The target was a bacterial acylphosphatase.

Target sequence: MPGRVRKRFIISGIVQGVGFRYYALKTALRFNIVGKVANASDESVIVEAEGMPEQVEEFSVFLRKGPLGSFVENVEEKDIEVTGENGFRIVSHMDM

Starting minibinder: LKRKYLKEFEKFFDKYGDELNVYPDYPLDIEEPSSVEKLTKKDKKRMKRYFERLRKNPIVSKLLNEFFPKEDFDEFLKALETGQ

Modelled complex:
Amino acid sequence: MPGRVRKRFIISGIVQGVGFRYYALKTALRFNIVGKVANASDESVIVEAEGMPEQVEEFSVFLRKGPLGSFVENVEEKDIEVTGENGFRIVSHMDM
Amino acid sequence: LKRKYLKEFEKFFDKYGDELNVYPDYPLDIEEPSSVEKLTKKDKKRMKRYFERLRKNPIVSKLLNEFFPKEDFDEFLKALETGQ
């Protein structure tokens, strides 16, 4: 898809058990972001987000805020290959 | 675990979720009866901790009380703890 980017975000802090995955899903739908989110075994939340650069950037701003009751300590970003997938899903695990 | 309580939480999240920046943290599809039955003891303990956190926030607690009298909320938390 021309002009689209895909990023992986690794979000650490108090981010599991606080509604972060549904927060990410709701935010992704709002900004027309496709991809997926999972809790990781190291207590982080991993998000892959694909869309127009401006919308992915807006999405990343929301990931750094998090839902009420969360505390985002750090967000690592990495550019990854665009997949052209549809929708945004909560999944049970994600390869790092 | 009574599905009626999860349905009341869905109503709460639908009404106030975006405004309060609060979202569910439980297995994805509570509309599927089998998904509630598949909740492990570990899942239920995590859910209990999450709902206790929500209740400790003064604004969230006040609005939650519109949907859940204290007795019903306490019963729900107890059911999560006992796996009932």
């Amino acid at each position: 898809m021309p002009g689209r980017v895909r990023k992986r975000f690794i979000i650490s802090g108090i981010v599991q058990g606080v509604g972060f995955r549904y927060y990410a899903l709701k935010t992704a739908l709002r900004f027309n972001i496709v991809g997926k989110v999972a809790n990781a075994s190291d207590e982080s939340v991993i998000v892959e987000a694909e869309g127009m650069p401006e919308q992915v950037e807006e999405f990343s701003v929301f990931l750094r805020k998090g839902p009420l009751g969360s505390f985002v300590e750090n967000v690592e970003e990495k550019d990854i290959e665009v997949t052209g997938e549809n929708g945004f899903r909560i999944v049970s695990h994600m390869d790092m | 675990l009574k599905r009626k309580y999860l349905k009341e939480f869905e109503k709460f999240f639908d009404k106030y979720g975006d405004e309060l920046n609060v979202y569910p943290d439980y297995p994805l599809d509570i509309e599927e009866p089998s998904s509630v039955e598949k909740l492990t003891k570990k899942d239920k303990k995590r859910m209990k901790r999450y709902f206790e956190r929500l209740r400790k926030n003064p604004i969230v607690s006040k609005l939650l009380n519109e949907f859940f009298p204290k007795e019903d909320f306490d019963e729900f938390l107890k059911a999560l703890e006992t796996g009932q």

All structures were modelled, and each edit's effect on binding was judged by computation rather than measured.

The first variant had proline in place of Val22, phenylalanine in place of Tyr50 and isoleucine in place of Val60. In the binder, loop residue Val22 had rested on target Leu68, Tyr50 in helix 2 on target Val18, and Val60 in helix 3 had grazed Leu68. Predicted affinity fell sharply, and no reliable binding pose emerged. Proline may have distorted the loop, though its effect was not isolated.

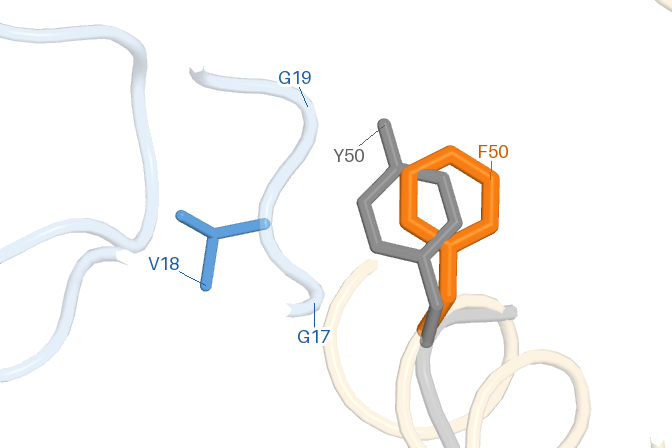
Phenylalanine in place of Tyr50, overlaid near target Gly17, Val18 and Gly19, with the old side chain gray, the new one orange and target residues blue. Each close-up shows one of several predicted models, with close polar atoms joined by dashes; the description keeps to bonds found in a majority of the models.

Next came leucine in place of Pro24, serine in place of Leu28 and lysine in place of Arg49. Both loop residues had lain against target Tyr22, with Leu28 also hydrogen bonding to it through the backbone and touching target Ile90. Arg49, in helix 2, had no lasting contact. The result was a large fall in predicted affinity. The binder could not be placed with confidence, perhaps because the loop had lost rigidity and nonpolar packing.

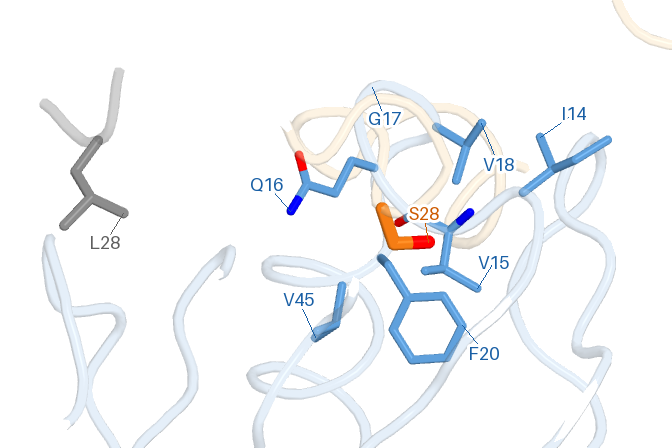
Serine in place of Leu28, overlaid with target Ile14 through Val18, Phe20 and Val45.

The starting design then received lysine in place of Glu8, leucine in place of Tyr26, proline in place of Leu28 and lysine in place of Leu63. In the loop, Tyr26 had brushed target Tyr22 and Leu28 had engaged Tyr22 and Ile90, while the two helical residues had no steady partner. Predicted affinity rose, and this variant became the incumbent. Leu26 packed against target Tyr22 and made a backbone hydrogen bond to target Arg21, and Pro28 traded the leucine's contacts for target Ser92. Binder Asp25 and Arg46 lost their packing against target Val18 and Gly17, respectively. A stiffer, better seated loop could explain the gain, but no single edit could be credited.

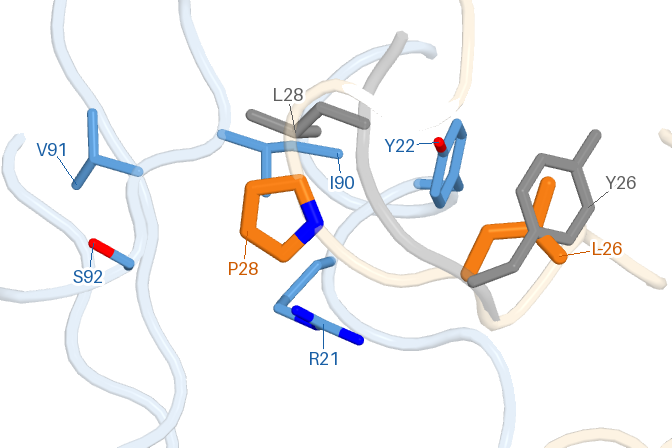
Proline in place of Leu28 and leucine in place of Tyr26, overlaid near target Arg21, Tyr22 and Ile90 through Ser92.

Built on that incumbent, another variant had phenylalanine in place of Tyr23, lysine in place of Pro24 and phenylalanine in place of Leu26. All three loop residues had touched target Tyr22, and binder Tyr23 had also nestled against the target's Tyr23, Lys26 and Pro67. Predicted affinity fell steeply, leaving no dependable pose. Losing the tyrosine hydroxyl or the proline's constraint may have unsettled the loop.

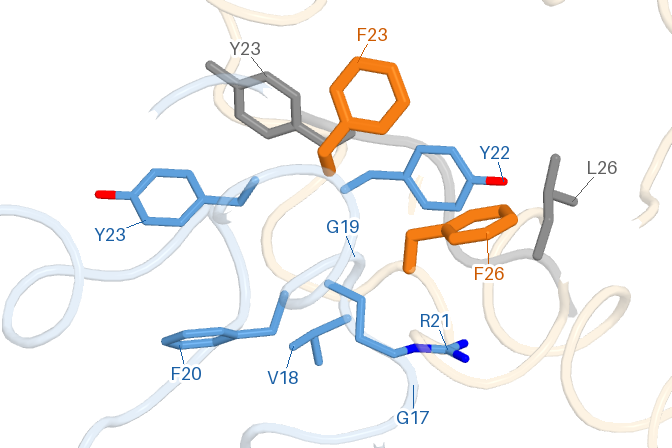
Phenylalanines in place of binder Tyr23 and Leu26, overlaid with target Gly17 through Tyr23.

Glutamate in place of Leu20 was combined with alanine in place of Asp25 and valine in place of Arg53. Leu20, in helix 1, had skimmed target Leu68. Loop residue Asp25 had formed a salt bridge with target Arg21 and hydrogen bonded to the Gly19 backbone, while Arg53, in helix 2, bonded to the backbone of target Gly17. A heavy fall in predicted affinity followed. The pose was uncertain, plausibly because alanine and valine side chains cannot make those polar links.

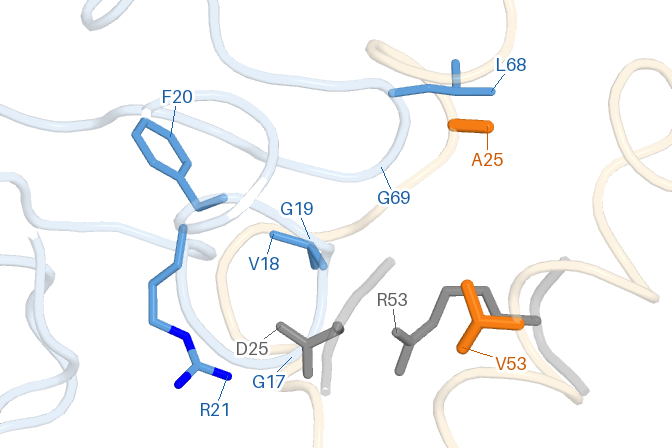
Alanine in place of Asp25 and valine in place of Arg53, overlaid with target Gly17 through Arg21, Leu68 and Gly69.

The next edits were threonine in place of Asn21, tryptophan in place of Tyr23, glutamate in place of Ile30 and phenylalanine in place of Arg53. Loop residue Asn21 had packed against target Pro67 and hydrogen bonded to the backbones of Gly66 and Leu68. Binder Tyr23 had leaned on target Tyr22, which Ile30 only brushed, and Arg53 had bonded to target Gly17. Predicted affinity fell far below the incumbent's. No clear pose remained, possibly for want of hydrogen bonds to the target backbone.

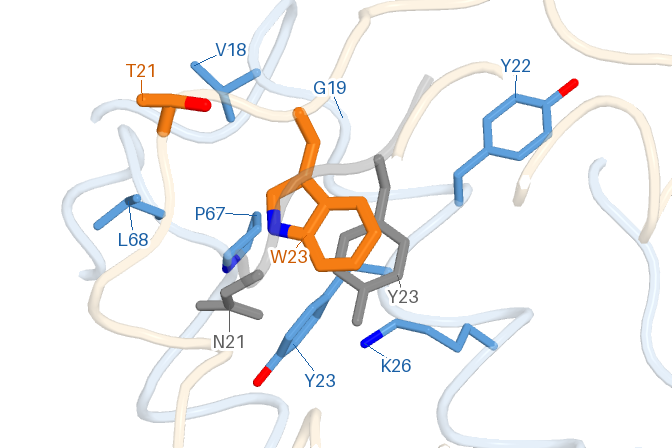
Tryptophan in place of binder Tyr23 and threonine in place of Asn21, near target Tyr22, Tyr23, Lys26, Pro67 and Leu68.

Threonine in place of Asn21 also appeared with tryptophan in place of Asp25, tyrosine in place of Arg53 and isoleucine in place of Val60. Asn21 and, marginally, Val60 had met the target's Leu68 loop, and the other two its Gly17 loop. Predicted affinity fell greatly, with no trustworthy placement. Bulky, neutral tryptophan probably suited the site beside target Arg21 poorly.

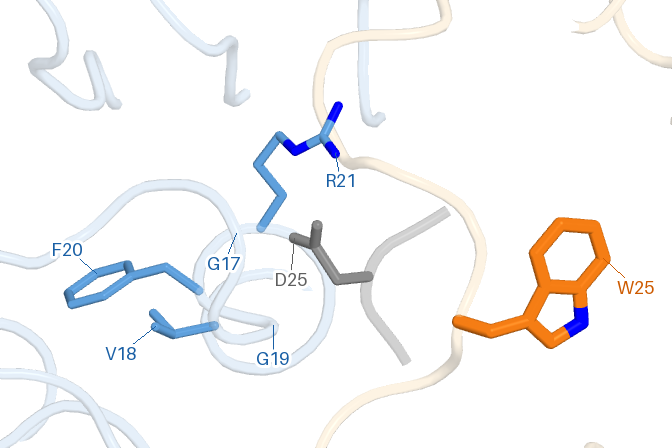
Tryptophan in place of Asp25, overlaid with target Gly17 through Arg21.

Another variant put phenylalanine in place of both Asn21 and Tyr23, binder residues that had shared target Pro67. The fall in predicted affinity was large, and the pose was unresolved. Both edits removed hydrogen bonding groups, suggesting that nonpolar bulk alone was insufficient here.

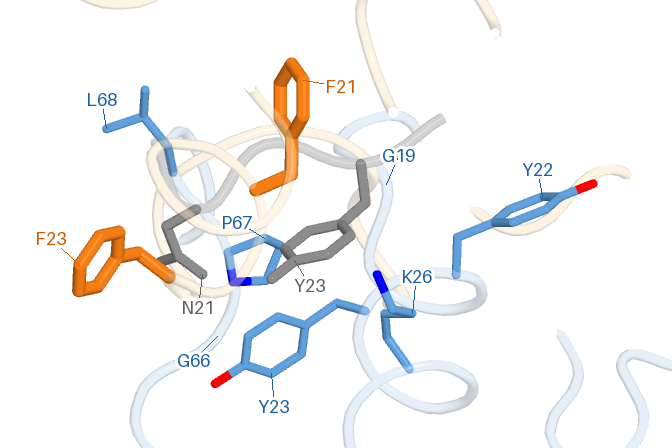
Phenylalanines in place of binder Asn21 and Tyr23, overlaid near target Tyr22, Tyr23, Lys26 and Gly66 through Leu68.

Asparagine in place of Ser35, in a loop, came with leucine in place of Lys44, in helix 2. Neither original residue had steadily touched the target. Predicted affinity fell. The replacements made no stable contacts either, so the interface offered no explanation.

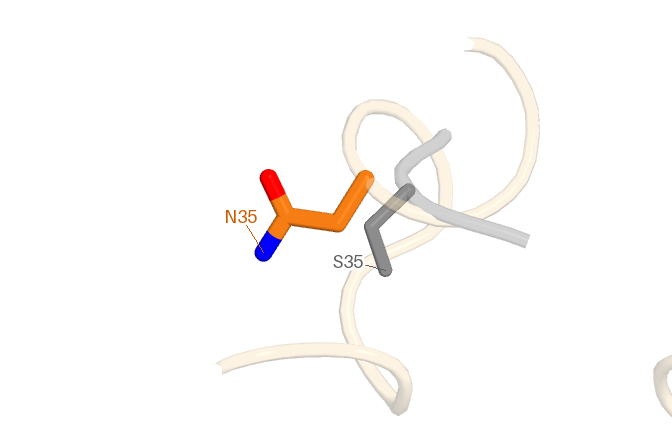
Asparagine in place of Ser35, with no target residue close enough to draw.

The incumbent was next given isoleucine in place of Asn21, glutamine in place of Pro24, and tyrosine in place of both Leu26 and Val60. Asn21 had bonded to target Gly66 and Leu68, Val60 had grazed Leu68, and Pro24 and Leu26 had lain against target Tyr22. Predicted affinity fell sharply. No convincing pose formed, perhaps because two neighbouring attachment points were disturbed together.

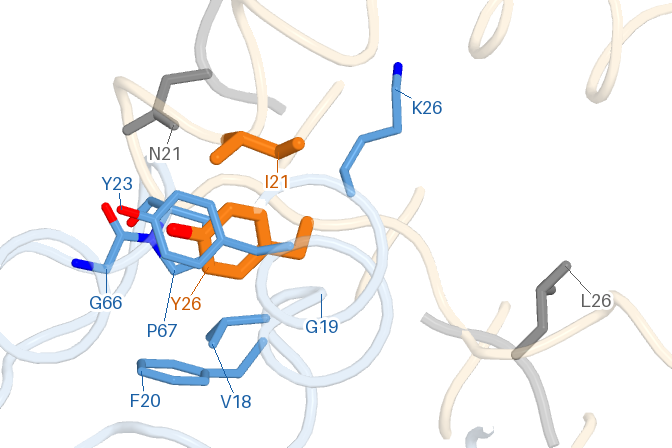
Isoleucine in place of Asn21 and tyrosine in place of Leu26, overlaid near target Val18 through Phe20, Tyr23, Lys26, Gly66 and Pro67.

Leucine in place of Tyr23 was tried with glutamate in place of Asp25 and aspartate in place of Asn57. These loop residues had, respectively, packed against target Tyr22 and Tyr23, paired with target Arg21 and brushed target Leu68. There was a steep fall in predicted affinity, without a reliable pose. Glutamate kept the charge, so the aspartate's shorter reach or the tyrosine's ring may have mattered.

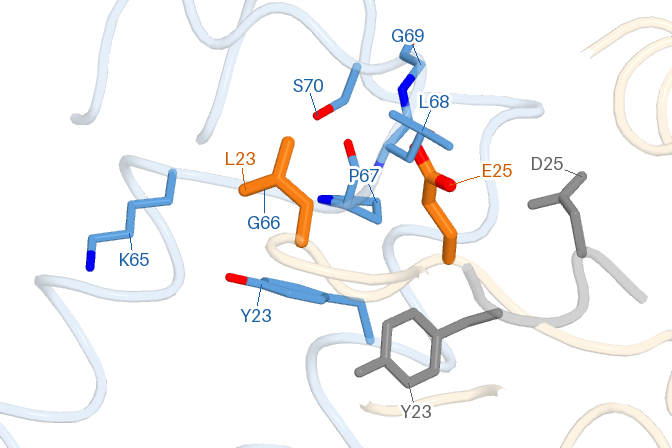
Leucine in place of binder Tyr23 and glutamate in place of Asp25, overlaid with target Tyr23 and Lys65 through Ser70.

A further variant carried lysine in place of Pro24, phenylalanine in place of Tyr50 and valine in place of Arg53, whose target partners had been Tyr22, Val18 and Gly17, respectively. Predicted affinity fell a long way, and the binder's position became uncertain. A looser loop or weaker support from helix 2 could have been responsible.

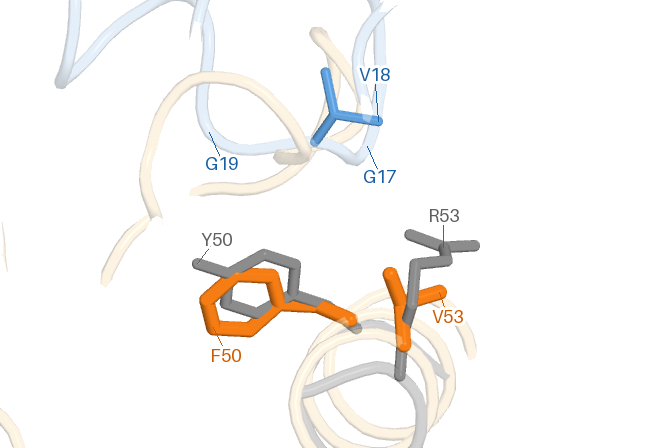
Phenylalanine in place of Tyr50 and valine in place of Arg53, overlaid near target Gly17, Val18 and Gly19.

Then came phenylalanine in place of Leu20, methionine in place of Val22 and isoleucine in place of Pro24. Val22 and, faintly, Leu20 had touched target Leu68, while Pro24 had met target Tyr22. Predicted affinity fell heavily, with no settled pose. All three positions stayed nonpolar, which pointed to shape or backbone geometry as the likely problem.

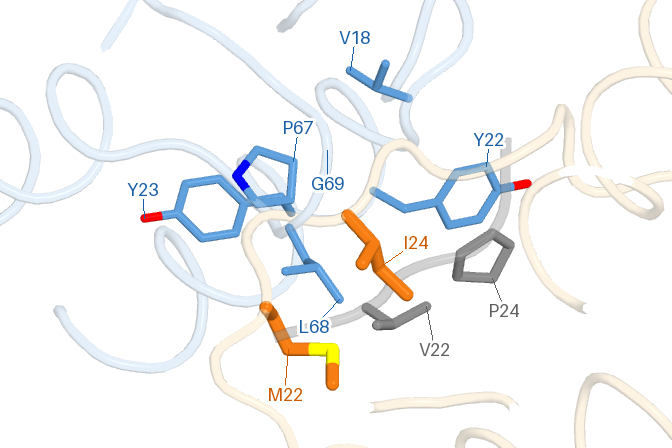
Methionine in place of Val22 and isoleucine in place of Pro24, overlaid near target Val18, Tyr22, Tyr23 and Pro67 through Gly69.

Tryptophan in place of Tyr23 was paired with leucine in place of Pro28. The tyrosine had sat among target Tyr22, Tyr23, Lys26 and Pro67, and the proline against target Ser92. Predicted affinity fell, though a pose was retained. Trp23 gained target Gly19 but lost Pro67, and Leu28 found no steady partner. Binder Asn21 picked up target Tyr23, but the salt bridge from Asp18 to target Lys26 and the bond from Leu26 to target Arg21 disappeared. The larger ring or the freer backbone may have shifted the loop.

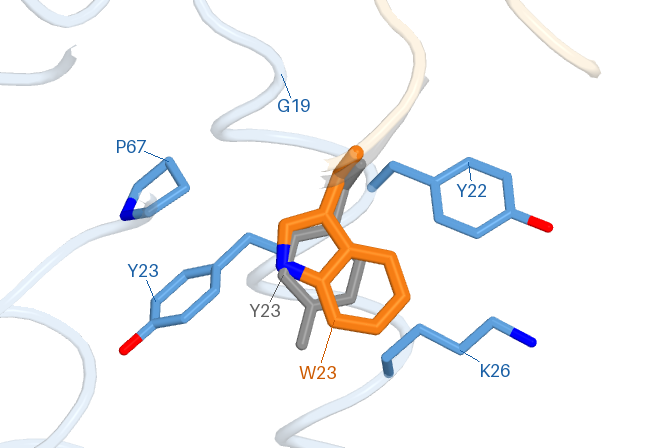
Tryptophan in place of binder Tyr23, beside target Gly19, Tyr22, Tyr23, Lys26 and Pro67.

Leucine in place of Lys44 returned, now with isoleucine in place of loop residue Phe68. Neither position had held a lasting target contact. Predicted affinity rose, and both edits passed into the incumbent. The new residues also lacked steady contacts, leaving the gain unexplained. Since Leu44 had accompanied both a fall and a rise, its companion edits may have made the difference.

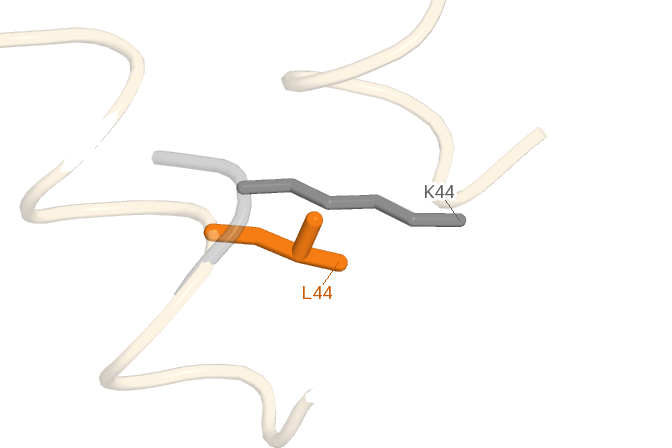
Leucine in place of Lys44, with no target residue within drawing range.

This incumbent received glutamate in place of Lys11, isoleucine in place of Asn21, glutamate in place of Ser35 and asparagine in place of Arg53. Only Asn21 had been firmly engaged, with target Gly66 through Leu68, as Arg53 by then merely skimmed target Gly17, Val18 and Gly69. Predicted affinity fell steeply and no dependable pose was found. Loss of the Asn21 amide seemed the likeliest cause.

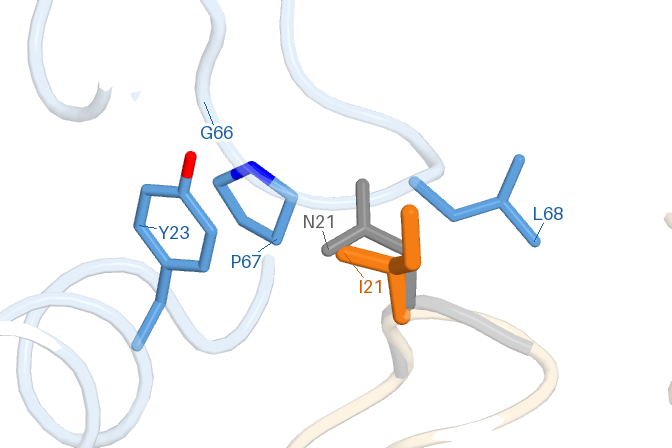
Isoleucine in place of Asn21, beside target Tyr23, Gly66, Pro67 and Leu68.

Another variant combined phenylalanine in place of Asn21, methionine in place of Leu26, tyrosine in place of Pro27 and glycine in place of Arg53. Asn21 had held the target's Gly66 loop, and Leu26 its Arg21 and Tyr22. Pro27 had lightly touched target Tyr22, and Arg53 the Gly17 loop. A large fall in predicted affinity resulted, with the pose undetermined. Every variant lacking Asn21 had fared this way, suggesting a need for its small polar side chain, although it was never edited alone.

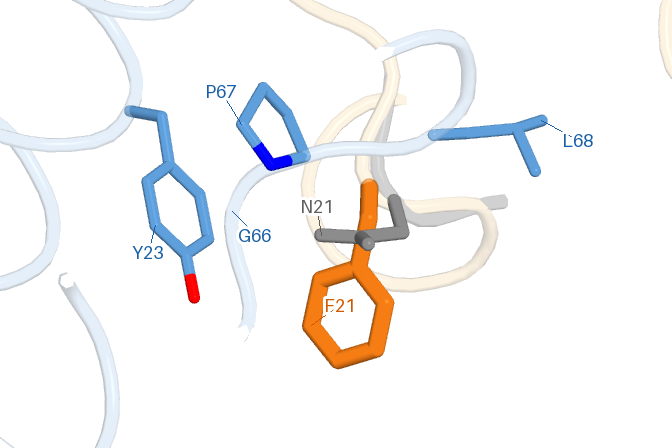
Phenylalanine in place of Asn21, beside target Tyr23, Gly66, Pro67 and Leu68.

Aspartate in place of Ser34 was tried with alanine in place of Lys56 and isoleucine in place of Leu64. Located in a loop, helix 2 and helix 3, respectively, none had consistently touched the target. Predicted affinity rose, making this variant the incumbent. The replacements formed no steady target contacts, so any benefit was presumably indirect.

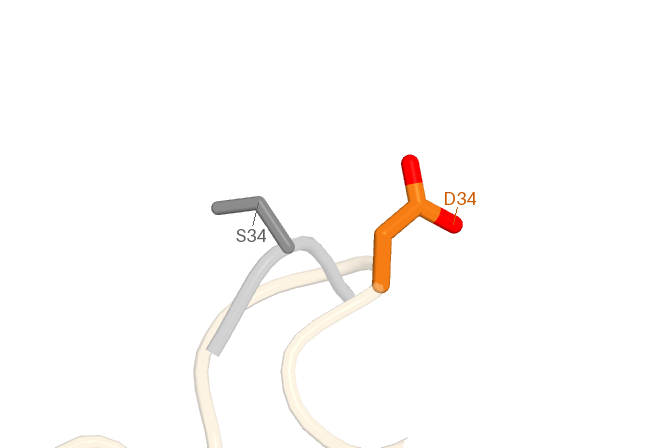
Aspartate in place of Ser34, with no target residue near enough to show.

That incumbent was the best design overall, with a confidently modelled interface and predicted affinity far above the start. It carried forward Lys8, Leu26, Pro28, Asp34, Leu44, Ala56, Lys63, Ile64 and Ile68.

Final sequence: LKRKYLKKFEKFFDKYGDELNVYPDLPPDIEEPDSVEKLTKKDLKRMKRYFERLRANPIVSKKINEFIPKEDFDEFLKALETGQ

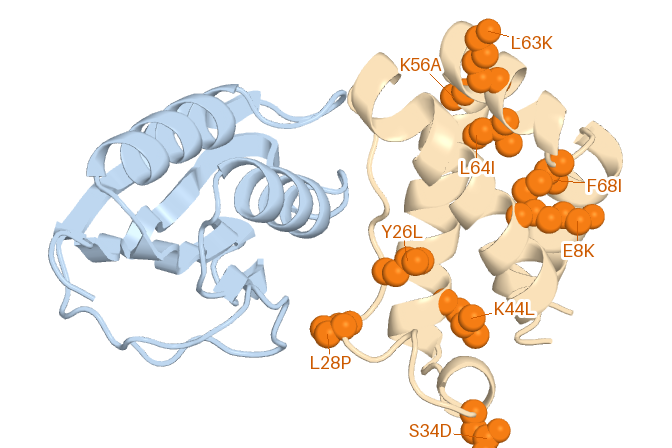
The whole final complex, with the target pale blue, the binder pale orange and side chains that differ from the start as orange spheres.

For this target, the predictions favored a binder loop with small polar anchors around an aromatic centre. Asn21 bonded to the backbone of target Gly66 and Leu68, and short, acidic Asp25 to target Gly19 and Arg21. Between them, binder Tyr23 lay against the target's Gly19, Tyr22, Tyr23, Lys26 and Pro67. Compact nonpolar residues completed the fit, with Val22 on target Leu68, Pro24 on target Tyr22 and Pro28 on target Ile90 through Ser92. Further polar links joined the Leu26 backbone to target Arg21, acidic Asp18 to target Lys26 and Arg53 to the backbone of target Gly17.

The predictions disfavored every combination that altered binder Asn21 through Asp25, whether by adding bulk, removing polar groups or replacing the proline, though grouped edits left each residue's share uncertain. Gains in predicted affinity came only with that stretch intact, in variants edited just beyond it or away from the interface.